# A nanobody against a bacterial Rieske domain protein

The target, a bacterial Rieske domain-containing protein or one domain of it: MDHVKMAHVSEFQEERYKTITLLGRHIGIFRRDDGSFFAVEISCKHQGANLLAGYHGGTIVACPRHYWQYDLESGHCLNHESVPLRHYGVRREGDDILVTITPVD

The starting nanobody: QVQLVESGGGLVQPGGSLRLSCAASGFSFDSDYDYYMGWFRQAPGQGLEAVAAISGSDGKKYYADSVKGRFTISRDNSKNTLYLQMNSLRAEDTAVYYCAAELTDPSDPGRPKIYWGQGTLVTVSS

A model of the two together, with the target as the first chain:
Amino acid sequence: MDHVKMAHVSEFQEERYKTITLLGRHIGIFRRDDGSFFAVEISCKHQGANLLAGYHGGTIVACPRHYWQYDLESGHCLNHESVPLRHYGVRREGDDILVTITPVD
Amino acid sequence: QVQLVESGGGLVQPGGSLRLSCAASGFSFDSDYDYYMGWFRQAPGQGLEAVAAISGSDGKKYYADSVKGRFTISRDNSKNTLYLQMNSLRAEDTAVYYCAAELTDPSDPGRPKIYWGQGTLVTVSS
Repeated sequence: MDHVKMAHVSEFQEERYKTITLLGRHIGIFRRDDGSFFAVEISCKHQGANLLAGYHGGTIVACPRHYWQYDLESGHCLNHESVPLRHYGVRREGDDILVTITPVD
Repeated sequence: QVQLVESGGGLVQPGGSLRLSCAASGFSFDSDYDYYMGWFRQAPGQGLEAVAAISGSDGKKYYADSVKGRFTISRDNSKNTLYLQMNSLRAEDTAVYYCAAELTDPSDPGRPKIYWGQGTLVTVSS
């Protein structure tokens, strides 16, 4: 009772990511080059802005408001002191992609 | 102690309707605290699926694509009760439906706590 189906692997053929909302939280699911996935919150820790506004790839994003920069894979803010972005566990069951309901870190 | 008790499940024919209820105790829907409530379901032999959610702070509603236009989440704060109105039911909606509440402990705000009901079975079959 700690994982929920949020995506299918076929959704990541052209786009390497999908945004979801889980209990009101905004989460990005990202496919790595090796075919594995990770899931991370995508709201800036400063003022909650969408970190994927204008996103076109990569693991480094900048918040559009005050340029707080994050490494999505580690969760760390690169240019300010911040709590890191939280990650959600990702599991595959066949072609279904399941995400934990609460953060794992 | 937070408790969630679902009711309203049963056997229904395809195209029919049911309304699920989730009576909550141990916290109040009128709270100024940020909380979320939602409905999840699990079909036999399948993983858990998110169905719908509602934000406690602003009442914004979220739905899975498979249920949009057919299901409506709502709440009655005076009865501390969450609802799921299920219309145009299909065989694939057959599942155990669970009510869930996400509450944030102020002493550990990075790790919200999920509370679950015991589930109510919905069977859609002719």

Residues were numbered sequentially along each chain, not by an antibody scheme. Every structure and every verdict on binding came from computation, and none from measurement.

## The site

The target offered a hydrophobic patch of L22, L23, V4 and I101, with the charged R25 beside L23. The site also included its N-terminus, its C-terminal stretch and a loop bearing V83, P84 and R86.

The starting binder met target L23 with Y36 in CDR1, A53 in CDR2, E102 in CDR3 and F40 in the framework. Its framework residues L48, Y98 and W116 gathered around target M1. Each variant was built on, and compared with, the working design, meaning the best one so far.

## CDR3 facing target R86 and R25

It seemed from the prediction that R111D, when placed in the starting design, was inconsequential for binding. Binder R111 had donated a hydrogen bond to the backbone of target D105 while sitting near the like charge of target R86. Aspartate made no lasting contact, so the loss of a repulsion may have offset the loss of a bond. The replacement was not kept.

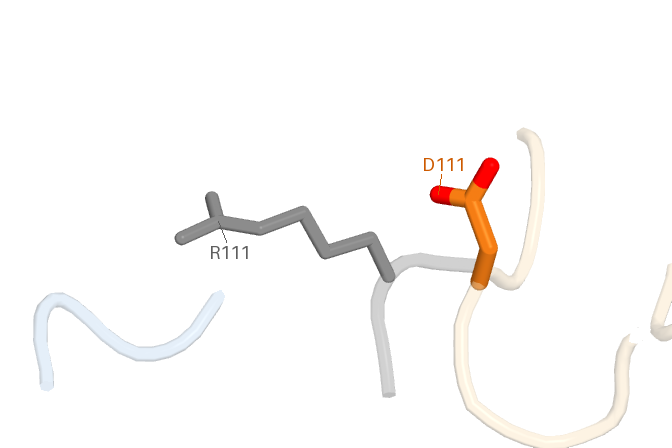
R111D, with the old binder laid onto the new pose, the old side chain gray and the new one orange; target residues, blue in other close-ups, were too distant to draw. In every panel, a dashed line is a polar contact in that particular model; a bond that most other predictions lack is treated as absent in the text.

The G110Y variant was predicted to bind the target about as well as the working design. Glycine had only grazed target R86 and P103, whereas tyrosine lay against V83 and R86 and hydrogen-bonded to R86 through its backbone. Binder P112, however, lost its contact with target P103, perhaps cancelling the gain. The working design stayed unchanged.

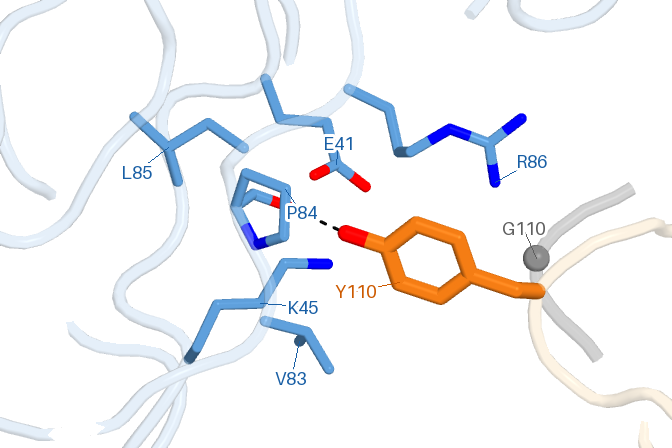
G110Y, with target residues including V83, P84 and R86.

Basically, E102L pushed predicted binding sharply upward. The glutamate had rested on target L23 and formed a salt bridge with R25, and leucine packed against both. A salt bridge may barely repay the cost of taking water away from a charge, especially beside a hydrophobic residue. Leucine probably suited both L23 and the hydrocarbon stem of the arginine better. This variant became the working design.

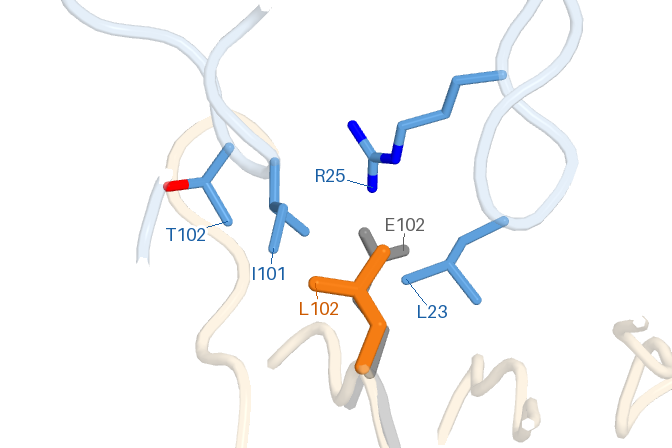
E102L, with target L23, R25, I101 and T102.

Upon L102E, T104V and S107Y together, the modelled complex formed far less readily. The salt bridge to target R25 returned, but valine lost the hydrogen bond that binder T104 had made to that arginine, and binder P112 left target P103. Position 107 held no stable contact before or after. Undoing the previous gain could have explained the drop, although the other replacements were not tested separately. None was kept.

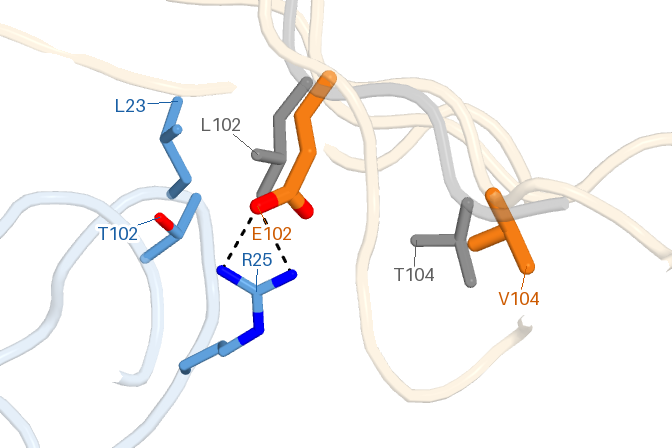
L102E and T104V, with target L23, R25 and T102.

L102I appeared to impair predicted binding. Isoleucine still touched target L23 but no longer R25. Binder F40 also lost target L22, while binder L48 and P112 picked up target V4 and T102, respectively. Isoleucine is the same size as leucine but branches closer to the backbone, which suggested that shape mattered here as well as hydrophobicity. Leucine stayed.

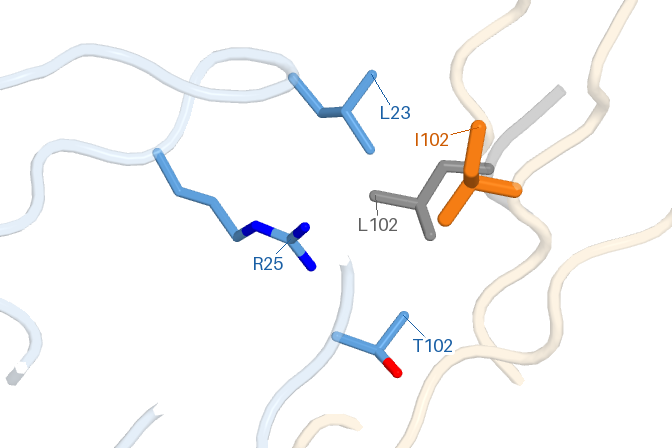
L102I, with target L23, R25 and T102.

## Along the CDR3 loop

P112L, when placed in the working design, seemed to make no difference to computed binding. Proline had rested against target R25 and P103, whereas leucine only brushed R25 and T102. The proline's contacts were apparently worth little, but leucine offered no advantage and was not adopted.

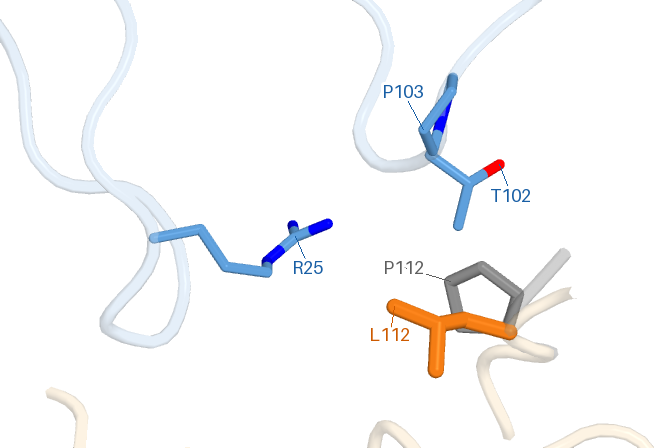
P112L, with target R25, T102 and P103.

The P106K variant was expected to bind about as well as the working design. Neither proline nor lysine held a steady contact with the target, so the added charge and flexibility probably fell outside the interface. Proline was retained.

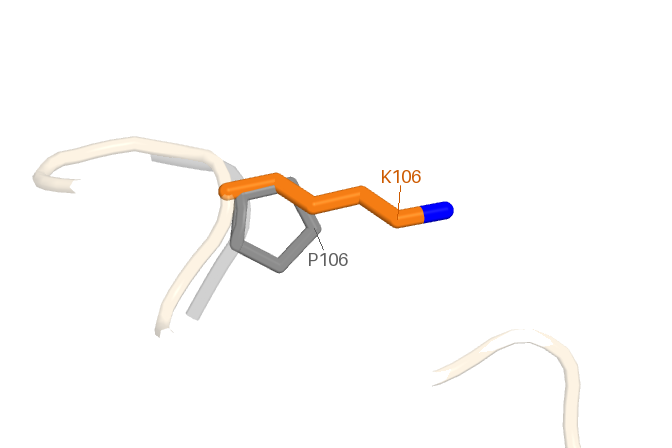
P106K, with no target residue near enough to draw.

Together, T104I, D105S and G110Y pushed predicted binding upward. Binder position 104 gave up its hydrogen bond to target R25, and position 105 had no stable contact in either form. Y110 packed against target V83 and made a backbone hydrogen bond to R86, where glycine had hardly touched the surface.

The tyrosine supplied the visible new contacts, but G110Y alone had been neutral in the starting design, so the gain could not be assigned to any one replacement. All three entered the working design.

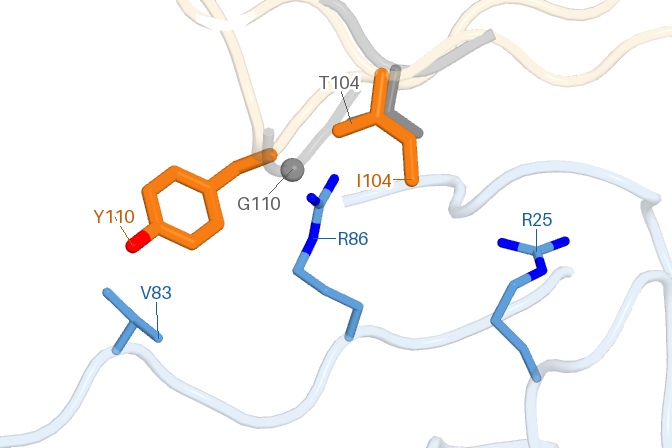
G110Y and T104I, with target R25, V83 and R86.

## Around target L23 and I101

Upon A53L, the complex was predicted to form far less readily. Both alanine and leucine at this CDR2 position touched target L23, but with leucine, binder Y62 lost its packing against target T21 and G24. A new hydrogen bond from binder Y110 to the backbone of target P84 did not compensate. The larger side chain may have acted as a wedge where a methyl group already filled the space. Alanine stayed.

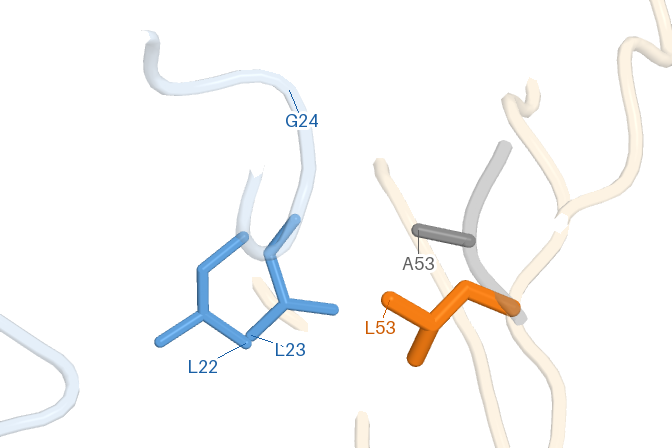
A53L, with target L22, L23 and G24.

I114L appeared to have no effect on modelled binding. Either isomer at this CDR3 position lay against target I101 and T102, and binder F40 gained a contact with I101 without evident benefit. Unlike position 102, this one seemed indifferent to where the side chain branched. The working design kept isoleucine.

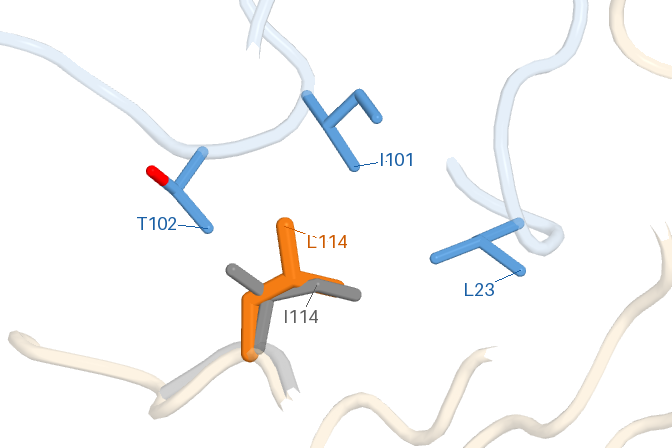
I114L, with target L23, I101 and T102.

It seemed that L102M, when placed in the working design, was unfavorable to predicted binding. Methionine reached target L23 and R25 just as leucine had, so the contacts did not explain the loss. One possibility was that its more flexible chain cost more to hold in place. It was not kept.

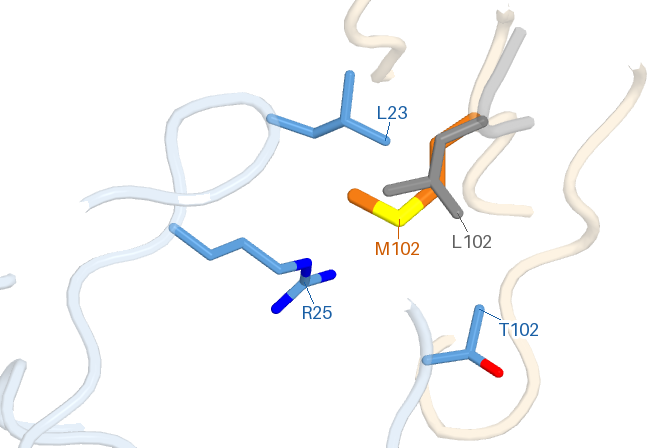
L102M, with target L23, R25 and T102.

The L102T variant was predicted to bind far less avidly than the working design. It could not be placed reliably on the target, so its contacts were unknown. Threonine is shorter and more polar than leucine and branches like isoleucine, which probably made it a poor substitute against target L23 and R25. Leucine again stayed.

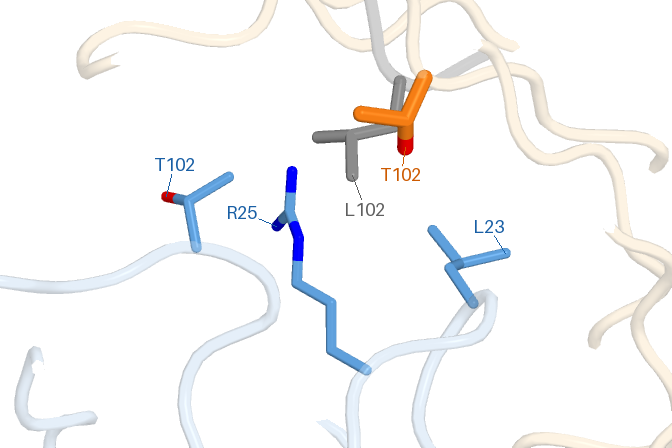
L102T, with target L23, R25 and T102.

## The contact face of CDR3

Basically, L102H, Y110H and I114H together pushed computed binding steeply downward. The original side chains had covered target L23 and R25, V83, and I101 and T102, respectively, and the variant had no dependable pose. Putting polar rings at these largely hydrophobic contacts was a plausible cause, but the share of each histidine could not be separated. The set was discarded.

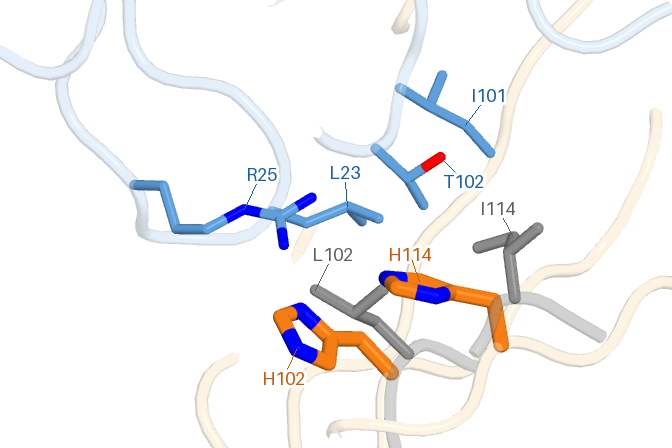
I114H and L102H, with target L23, R25, I101 and T102.

Upon Y110F, the modelled complex formed about as readily as before. Phenylalanine preserved the packing against target V83 and the hydrogen bond to R86, which came from the binder's backbone. The tyrosine hydroxyl therefore seemed dispensable, although removing it gained nothing and the working design was left as it was.

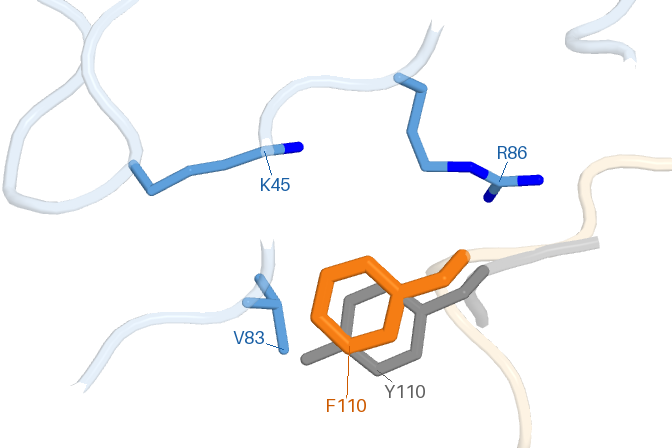
Y110F, with target K45, V83 and R86.

## CDR1 beside target L23

G38R appeared to impair predicted binding severely. Binder G38 had made only glancing contact with target L23, and the arginine variant yielded no trustworthy pose. The glycine may have mattered for the room it left. A long, charged side chain could have crowded L23 and brought a like charge toward target R25. Glycine was retained.

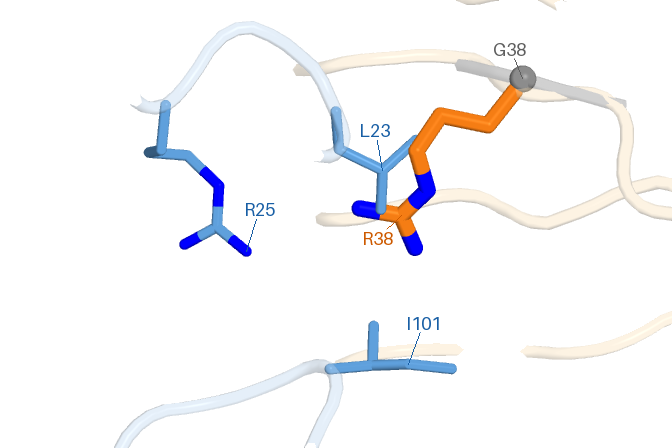
G38R, with the variant laid onto the earlier design's pose beside target L23, R25 and I101.

Y36T, G38F and I114H, when placed together in the working design, seemed strongly unfavorable to computed binding. Binder Y36 had spread across target L23, G24 and R25, G38 had skimmed L23, and I114 had covered I101 and T102. No reliable pose showed what took their place. Loss of the tyrosine ring, added bulk at 38 and polarity at 114 could each have contributed, and none was carried forward.

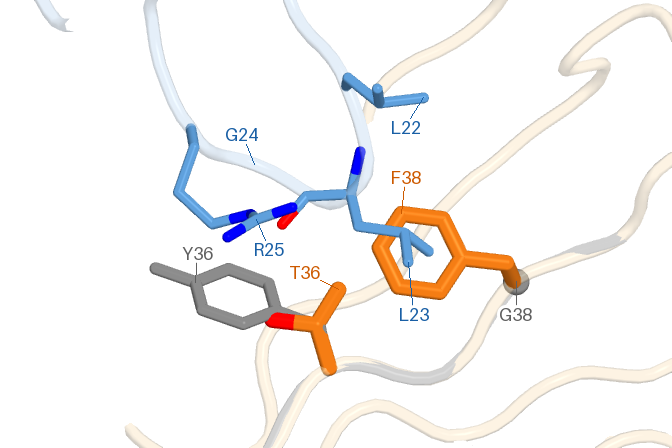
Y36T and G38F, with the variant laid onto the earlier design's pose beside target L22, L23, G24 and R25.

## CDR3 positions 110 and 102

The Y110W variant was predicted to bind more avidly than the working design. Tryptophan kept the contact with target V83 and the backbone hydrogen bond to R86, and extended the packing to P84 and R86. It also donated a hydrogen bond to the backbone of target D105. Its broader ring and indole NH, which both tyrosine and phenylalanine lack, probably accounted for the gain. This variant became the working design.

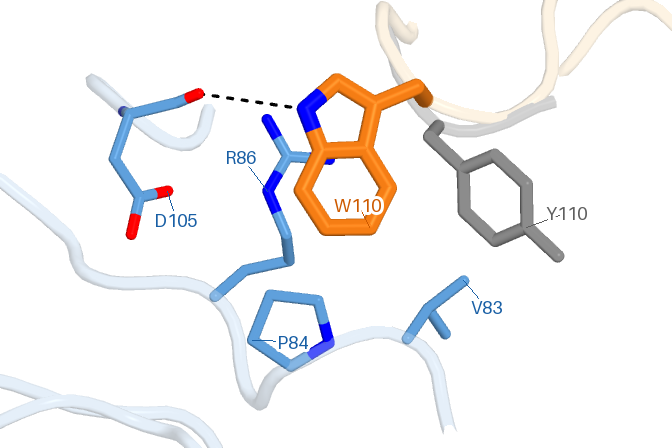
Y110W, with target V83, P84, R86 and D105.

In this new background, L102I pushed predicted binding far downward. As before, isoleucine held target L23 but lost R25. This time binder Y36 also lost target R25, and binder F40 lost both L22 and L23. New contacts from F40 to target I101 and from binder L48 to target V4 did not make up for it. The repeated loss suggested that leucine helped seat neighbouring binder residues as well as making its own contacts, and it was retained.

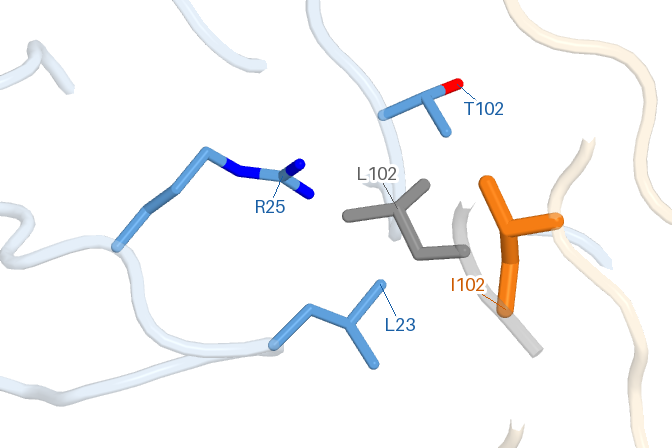
L102I, with target L23, R25 and T102.

## The whole interface

The best design carried E102L, T104I, D105S and G110W relative to the start. It was predicted to bind far better than the starting nanobody, and its interface was modelled with confidence.

Its sequence: QVQLVESGGGLVQPGGSLRLSCAASGFSFDSDYDYYMGWFRQAPGQGLEAVAAISGSDGKKYYADSVKGRFTISRDNSKNTLYLQMNSLRAEDTAVYYCAALLISPSDPWRPKIYWGQGTLVTVSS

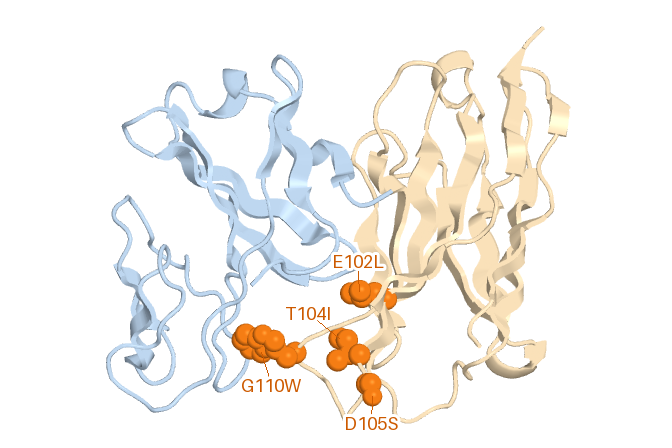
The final complex, with the target pale blue, the binder pale orange and the side chains that differ from the start shown as orange spheres.

The predictions favored a close hydrophobic fit around target L23 and R25. Binder position 102 did best with leucine, ahead of glutamate with its salt bridge, threonine, and even isoleucine and methionine. At binder position 110 they favored tryptophan, spread over target V83, P84 and R86. Position 114 accepted either isoleucine or leucine against target I101 and T102, while the single replacements at 106, 111 and 112 made little difference.

Binder Y36, F40 and Y62 completed the surface around target L23 and G24. Binder L48, Y98 and W116 surrounded target M1, and L48 also paired its backbone with that of target K5. None of these binder residues was replaced alone, so the case for keeping them rested on their modelled contacts.

The changes to avoid, according to the predictions, were extra bulk at binder A53 and G38, both close to target L23, and polar or charged side chains in the hydrophobic contact face, most clearly at position 102.